Researcher: The target is a DUF6378 domain-containing protein.

Target sequence: MASKHIEILKEAEKIVSNSREKAYGNKLANHTNIAKLWSAYLDIGISPKEVAMMMCLLKIARTKLGEYHPDNYVDLVGYGAIAGELADKTEKQLDFDLGLTDPD

Starting minibinder: SDREELLRFFLDKYEVLKILARAKRRRNPGGAAEVLEGLARSAAEMRRLFIAAAEELDGPPSDEDLAEVARAQREIVDDFRRQ

Computed backbone of the complex, before any changes:
């Protein structure tokens, strides 16, 4: 029987799973669009990874409100995974632009 | 559902934008009107992004979902004015 921490990981996996390819791709694209919008508003460079990281910070802050809401922990794990995906895509794109790696 | 996740995604983003606006105001003493104007514009653009994302997913948002987003948009401005 899975313990609670495994349940949280499994639920986060469902949220970011490729079995919902349209919804997952939609989430990644929206991080890019939000990053552009907030960069313009704040007059600083905000990357899509940083949008996901700010979502992580929001979920961390919500755990301070006193009531236990397991969705905050599930969402924290999910946004962390999205942030890692966006960071990885950024590194691969930069390497490609500079000619440092092949595309595989 | 995917629609419920999309709505929650954007409502959470409005909460973050509200926090960012407070920080921008503190860094621009005397510029509150300009910060508010930009905030209102940014909140409106986020609503357009929500509608576009819903269309890409499976069609226009429900009236109830649009009302939720409109409420978040109004609250972000009202919160700023209360500062």
């Amino acid at each position: 029987m899975a313990s609670k921490h495994i349940e949280i990981l499994k639920e986060a996996e469902k949220i970011v799973s490729n079995s919902r390819e349209k919804a997952y791709g939609n989430k990644l694209a929206n991080h890019t669009n939000i990053a552009k919008l907030w960069s313009a508003y704040l007059d600083i460079g905000i990357s899509p990874k940083e949008v996901a990281m700010m979502m992580c910070l929001l979920k961390i802050a919500r755990t301070k409100l006193g009531e236990y809401h397991p969705d905050n922990y599930v969402d924290l794990v999910g946004y962390g995974a999205i942030a890692g995906e966006l960071a990885d895509k950024t590194e691969k794109q930069l390497d490609f632009d500079l000619g440092l790696t092949d595309p595989d | 559902s995917d629609r419920e996740e999309l709505l929650r995604f954007f409502l959470d983003k409005y909460e973050v934008l509200k926090i960012l606006a407070r920080a921008k105001r503190r860094r621009n003493p005397g510029g509150a009107a300009e910060v508010l104007e930009g905030l209102a514009r940014s909140a409106a653009e986020m609503r357009r992004l929500f509608i576009a994302a819903a269309e890409e997913l499976d069609g226009p948002p429900s009236d109830e979902d649009l009302a939720e987003v409109a409420r978040a948009q109004r609250e972000i401005v009202d919160d700023f004015r209360r500062q």

Modeller: All structures and outcomes here come from computation, not from experiment.

Researcher: Is predicted binding lower or higher after A43L in the binder?

Modeller: Lower. Neither alanine nor leucine at this second-helix position keeps steady contact with the target. Elsewhere, binder Phe9 loses target Tyr79 and a few other contacts shift, but none clearly explains the decline. The edit is dropped.

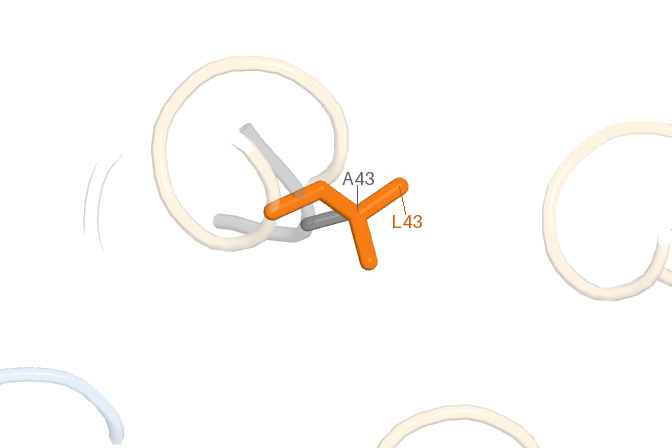
A43L, with the old side chain gray and the new one orange; target residues, blue in these close-ups, are too distant to appear. Throughout, dashed lines are the polar contacts of just the one model drawn; a bond that most other predictions lack is treated as absent in the text.

Researcher: Does D12L favour binding or disfavour it?

Modeller: It strongly disfavours it in the prediction. Asp12, on the binder's first helix, forms salt bridges with target Lys59 and Arg62 and lies against Met55 and Leu58. With leucine, the binder cannot be placed reliably at all. Those positive charges probably need an acidic partner, even with target Asp75 nearby. Asp12 stays.

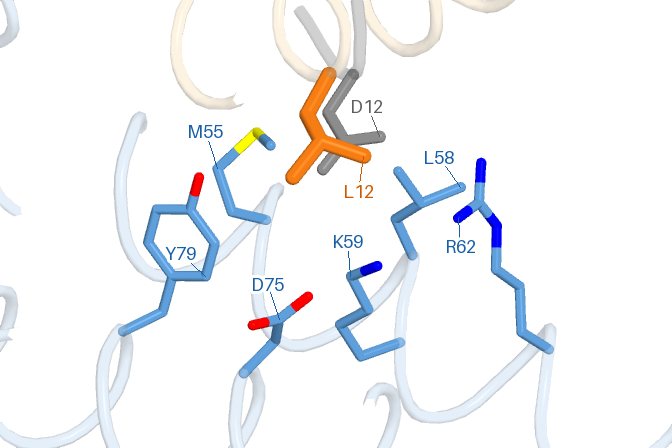
D12L among target Met55, Leu58, Lys59, Arg62, Asp75 and Tyr79.

Researcher: Does the mutant with V35L and R74Q gain or lose affinity?

Modeller: It gains predicted affinity and becomes the parent sequence. Binder position 35, on the second helix, keeps its backbone hydrogen bond to target Tyr41, while position 74, on the third, has no lasting contact before or after. Binder Lys13 gains a hydrogen bond to target His31, and binder Ala21 meets Tyr41. The fit may shift subtly, but neither edit can be credited alone.

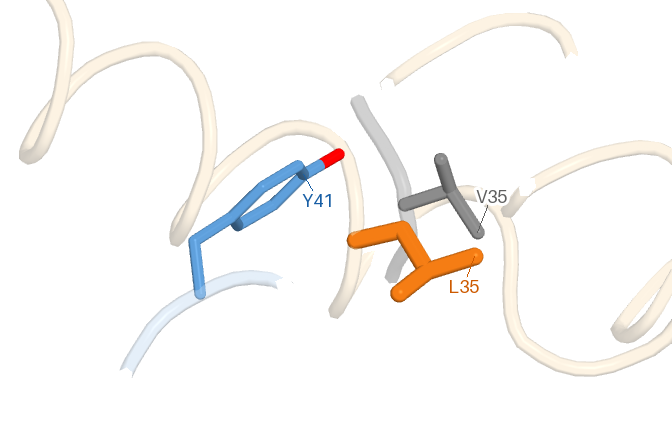
V35L beside target Tyr41.

Researcher: What does F10R do to binding?

Modeller: It is predicted to impair binding severely. On the binder's first helix, Phe10 rests against target Asn30, and arginine hydrogen-bonds to it instead. Neighbouring Phe9 loses target Asn30 and His31, and binder Val16 loses target Met54. In this sequence, the new bond apparently cannot make up for the disturbed packing. Phe10 stays.

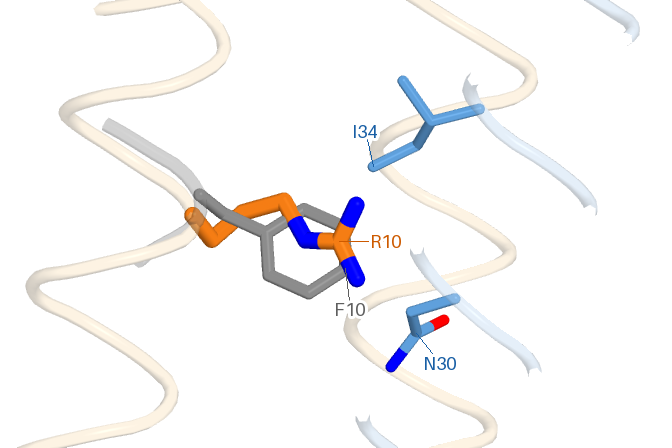
F10R near target Asn30 and Ile34.

Researcher: Does the F9Y mutant bind less or more avidly than the parent sequence?

Modeller: Less avidly, by the prediction. Tyrosine keeps the first-helix phenylalanine's contacts with target Lys27, Asn30, His31 and Tyr79, and adds hydrogen bonds to His31 and the Lys27 backbone. However, binder Ala53 and Leu57 lose target Asn26 and Ala23, respectively. Accommodating the hydroxyl may displace the second helix. Phe9 is retained.

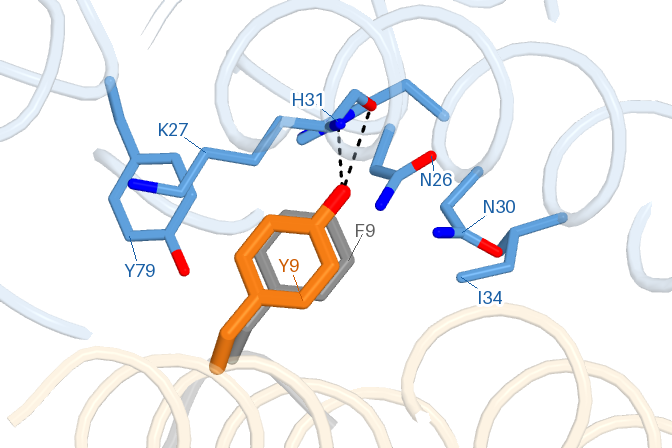
F9Y with target Asn26, Lys27, Asn30, His31, Ile34 and Tyr79.

Researcher: Suppose I claim that the S42V mutant binds better than the parent sequence. Do you agree?

Modeller: Yes, it is predicted to bind better. Ser42, on the binder's second helix, only grazes target Leu37, Trp38 and Tyr41, whereas valine packs against Tyr41. A small nonpolar group plausibly suits this hydrophobic patch better than a hydroxyl. Binder Asp12 also gains a hydrogen bond to target Tyr79. S42V joins the parent sequence.

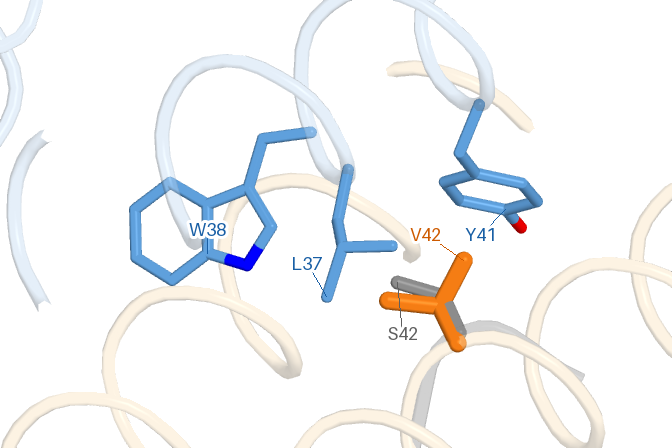
S42V facing target Leu37, Trp38 and Tyr41.

Researcher: Is binding lower or higher after L35D?

Modeller: Neither; predicted binding is essentially the same. Aspartate loses the backbone hydrogen bond to target Tyr41 and only brushes that residue. Binder Leu17 and Lys24 gain contact with Tyr41, perhaps compensating. Leu35 stays, though it seems dispensable.

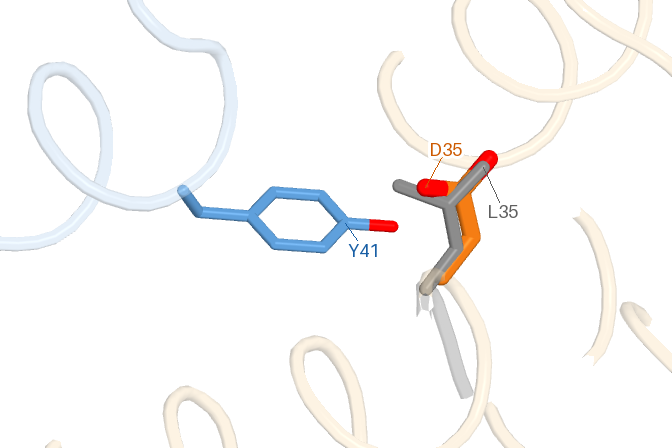
L35D next to target Tyr41.

Researcher: Do F9H and L20R together favour binding or disfavour it?

Modeller: They heavily disfavour predicted binding. Binder Phe9 touches target Lys27, His31, Tyr79 and Ile82; histidine keeps only Tyr79, hydrogen-bonding to it while binder Asp12 loses its own bond there. Further along the first helix, arginine keeps Leu20's contacts with target Leu42 and Met54 but loses Trp38. Reduced packing and a charge in a hydrophobic patch could both hurt, and their effects cannot be separated. Neither edit is kept.

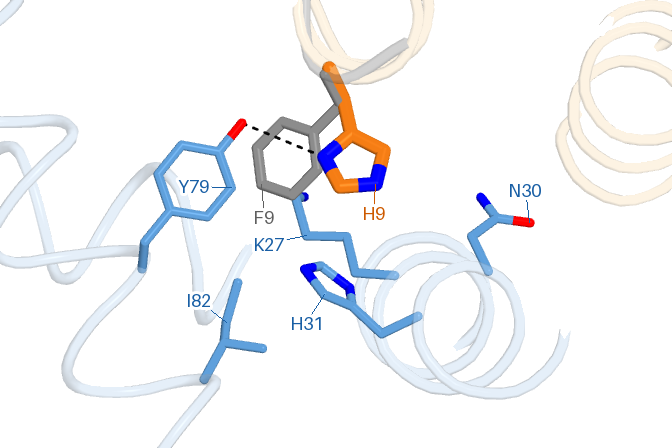
F9H with target Lys27, Asn30, His31, Tyr79 and Ile82.

Researcher: Does the A21V mutant gain or lose affinity?

Modeller: Neither; predicted affinity is conserved. On the binder's first helix, valine turns alanine's glancing touch on target Tyr41 into proper packing, while binder Lys13 loses its hydrogen bond to target His31. The extra bulk brings no net benefit, so Ala21 stays.

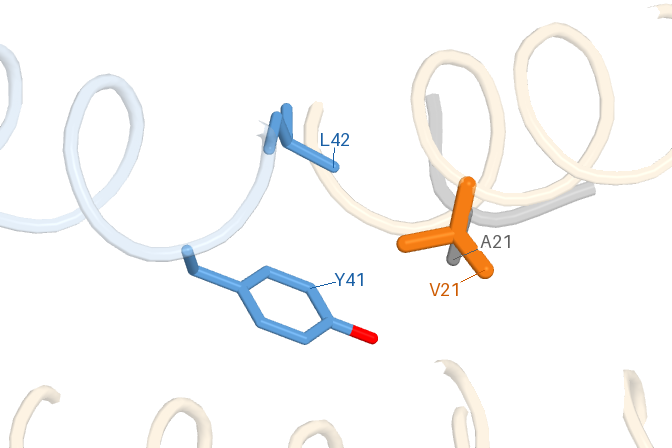
A21V near target Tyr41 and Leu42.

Researcher: What does K13A do to binding?

Modeller: It enhances predicted binding. Lys13, on the binder's first helix, hydrogen-bonds to target His31 and lies against Ile34, Trp38 and Met55. Alanine touches only Trp38, and binder Phe9 shifts from target Lys27 and Tyr79 toward Asn30 and Ile34. Burying lysine's charge among hydrophobic residues probably costs more than its contacts return. K13A enters the parent sequence.

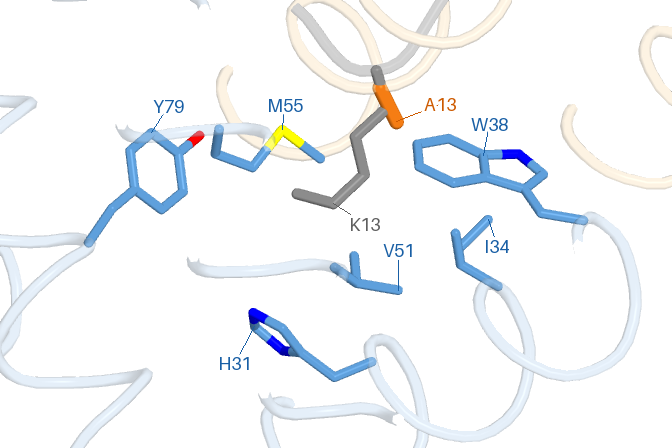
K13A amid target His31, Ile34, Trp38, Val51, Met55 and Tyr79.

Researcher: Does the L49T mutant bind less or more avidly?

Modeller: About equally avidly, as modelled. Leu49, on the binder's second helix, lies against target Asn33 and Leu37, which the shorter threonine scarcely reaches. That packing seems to matter little, or shifts elsewhere offset its loss. Leu49 remains.

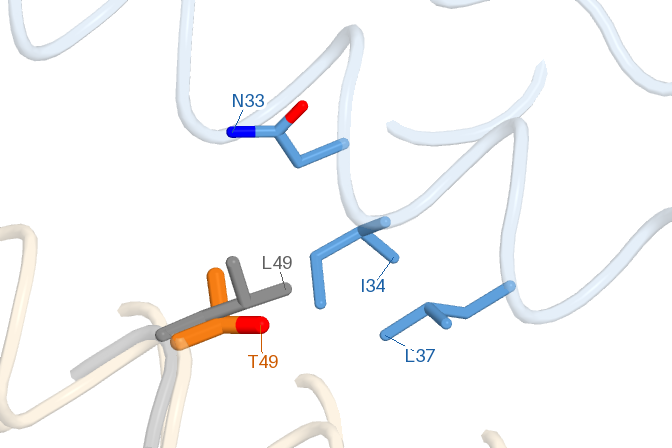
L49T opposite target Asn33, Ile34 and Leu37.

Researcher: Say I claim that M46A with E56A makes a better binder. Agree or disagree?

Modeller: Disagree; it is predicted to be about equal. On the binder's second helix, Met46 gives up its packing against target Ile34, and Glu56 its hydrogen bond to target Asn26. Both alanines make only faint contact. Binder Phe10 picks up Ile34, possibly filling in. Neither long side chain looks essential, but the parent sequence is unchanged.

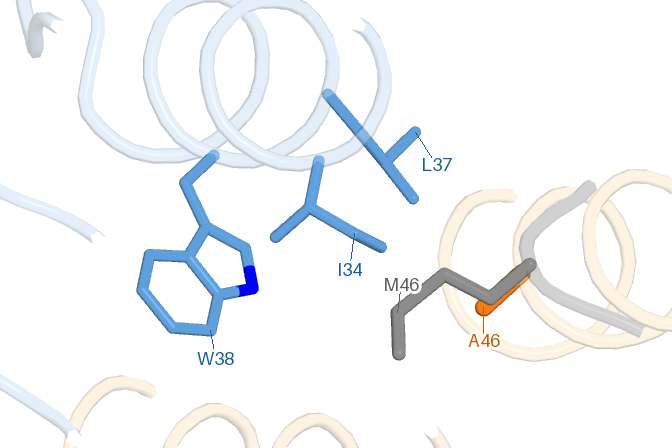
M46A near target Ile34, Leu37 and Trp38.

Researcher: Is binding lower or higher after M46A with L57E?

Modeller: Lower, in the prediction. Binder position 46 again loses target Ile34. Leu57, late in the second helix, packs against target Lys22, Ala23 and Asn26 and makes a backbone hydrogen bond to Arg20; glutamate merely skims Lys22 and Asn26. Since M46A is tolerated alongside E56A, L57E is the likelier cause, though it is not tested alone. Both edits are dropped.

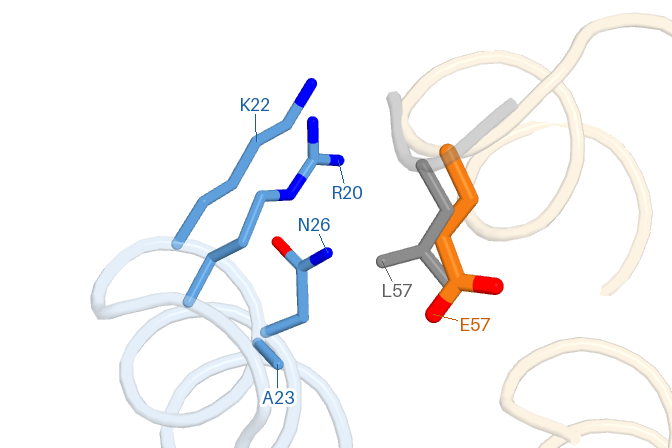
L57E beside target Arg20, Lys22, Ala23 and Asn26.

Researcher: Does L20M favour binding or disfavour it?

Modeller: Neither, the prediction suggests. Methionine reaches the same target residues as the binder's leucine: Trp38, Leu42 and Met54. This patch appears to accept either nonpolar shape. Leu20 stays.

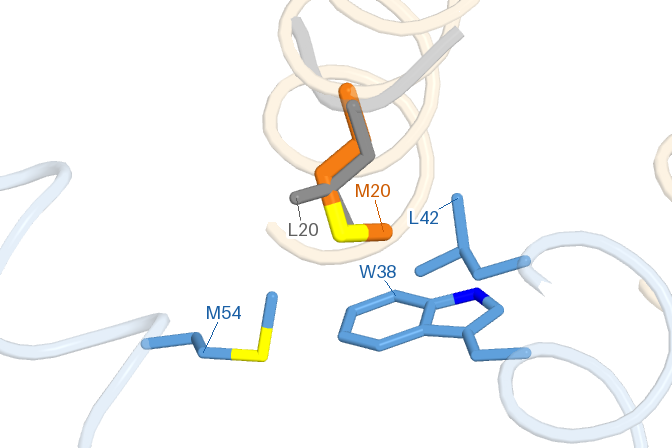
L20M against target Trp38, Leu42 and Met54.

Researcher: Does the L6F mutant gain or lose affinity?

Modeller: Neither; computed affinity holds steady. Early in the binder's first helix, both leucine and phenylalanine only graze target Asn26 and Asn30, so the ring seems to find little to pack against. The edit is not adopted.

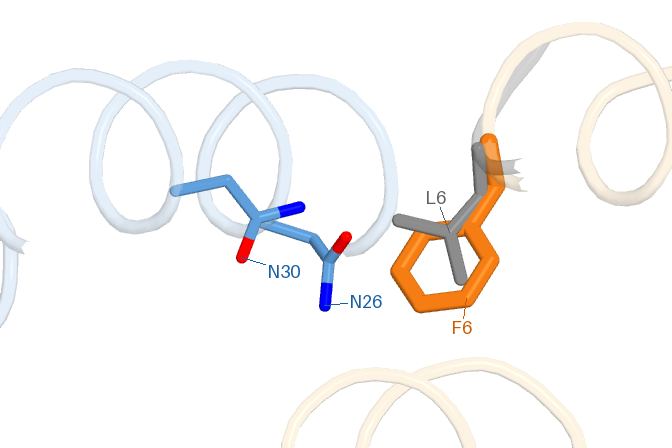
L6F near target Asn26 and Asn30.

Researcher: What does F10R do in the current parent sequence?

Modeller: It leaves predicted binding about unchanged, despite its large penalty earlier. Arginine replaces phenylalanine's packing on target Asn30 with light contact to Asn30 and Ile34, and binder Phe9 now holds its contacts. The parent sequence has since acquired S42V and K13A. Removing Lys13, one helical turn away, may make another positive charge tolerable, but that is an inference. Phe10 stays.

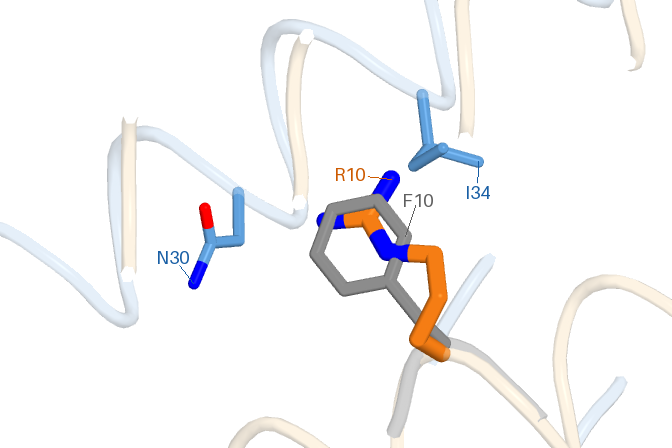
F10R alongside target Asn30 and Ile34.

Researcher: Does the V16M mutant bind less or more avidly?

Modeller: Equally avidly, or nearly so, in the prediction. Val16, midway along the binder's first helix, touches target Trp38, Met54, Met55 and Leu58. Methionine keeps only the first two, but remains nonpolar, which may be enough. Val16 is retained.

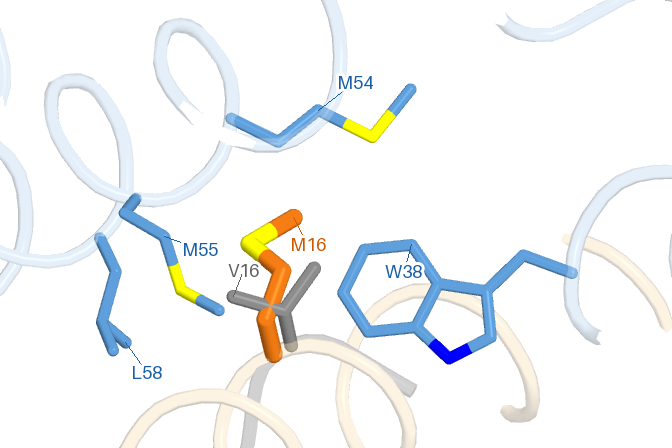
V16M among target Trp38, Met54, Met55 and Leu58.

Researcher: Which design is best overall?

Modeller: The one carrying K13A, V35L, S42V and R74Q, which is predicted to bind far better than the starting design.

Final sequence: SDREELLRFFLDAYEVLKILARAKRRRNPGGAAELLEGLARVAAEMRRLFIAAAEELDGPPSDEDLAEVARAQQEIVDDFRRQ

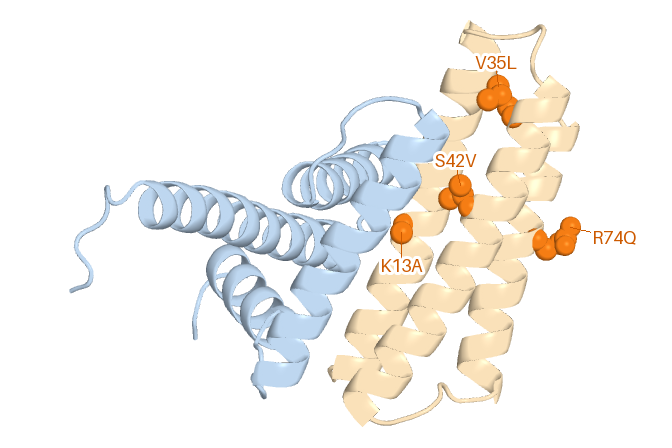
The final complex, with the target pale blue, the binder pale orange and the side chains that differ from the start as orange spheres.

Researcher: What does this target want from a binder?

Modeller: The predictions favour an acidic residue at binder position 12, facing target Lys59 and Arg62, and phenylalanine at 9, against target Asn30, His31 and Ile34. The target's hydrophobic patch around Trp38, Tyr41, Leu42 and Met54 suits nonpolar binder side chains: alanine at 13, valine or methionine at 16, leucine or methionine at 20, and valine at 42. Leucine at binder position 57 appears useful against target Lys22, Ala23 and Asn26.

Binder positions 6, 21, 35 and 49 tolerate the substitutions tried, as do 46 and 56 together, while arginine's effect at 10 depends on the surrounding sequence. The predictions argue against removing the charge at 12, adding a hydroxyl at 9, placing leucine at 43 or putting positive charge into the hydrophobic patch. An extra hydrogen bond does not reliably repay disturbed packing.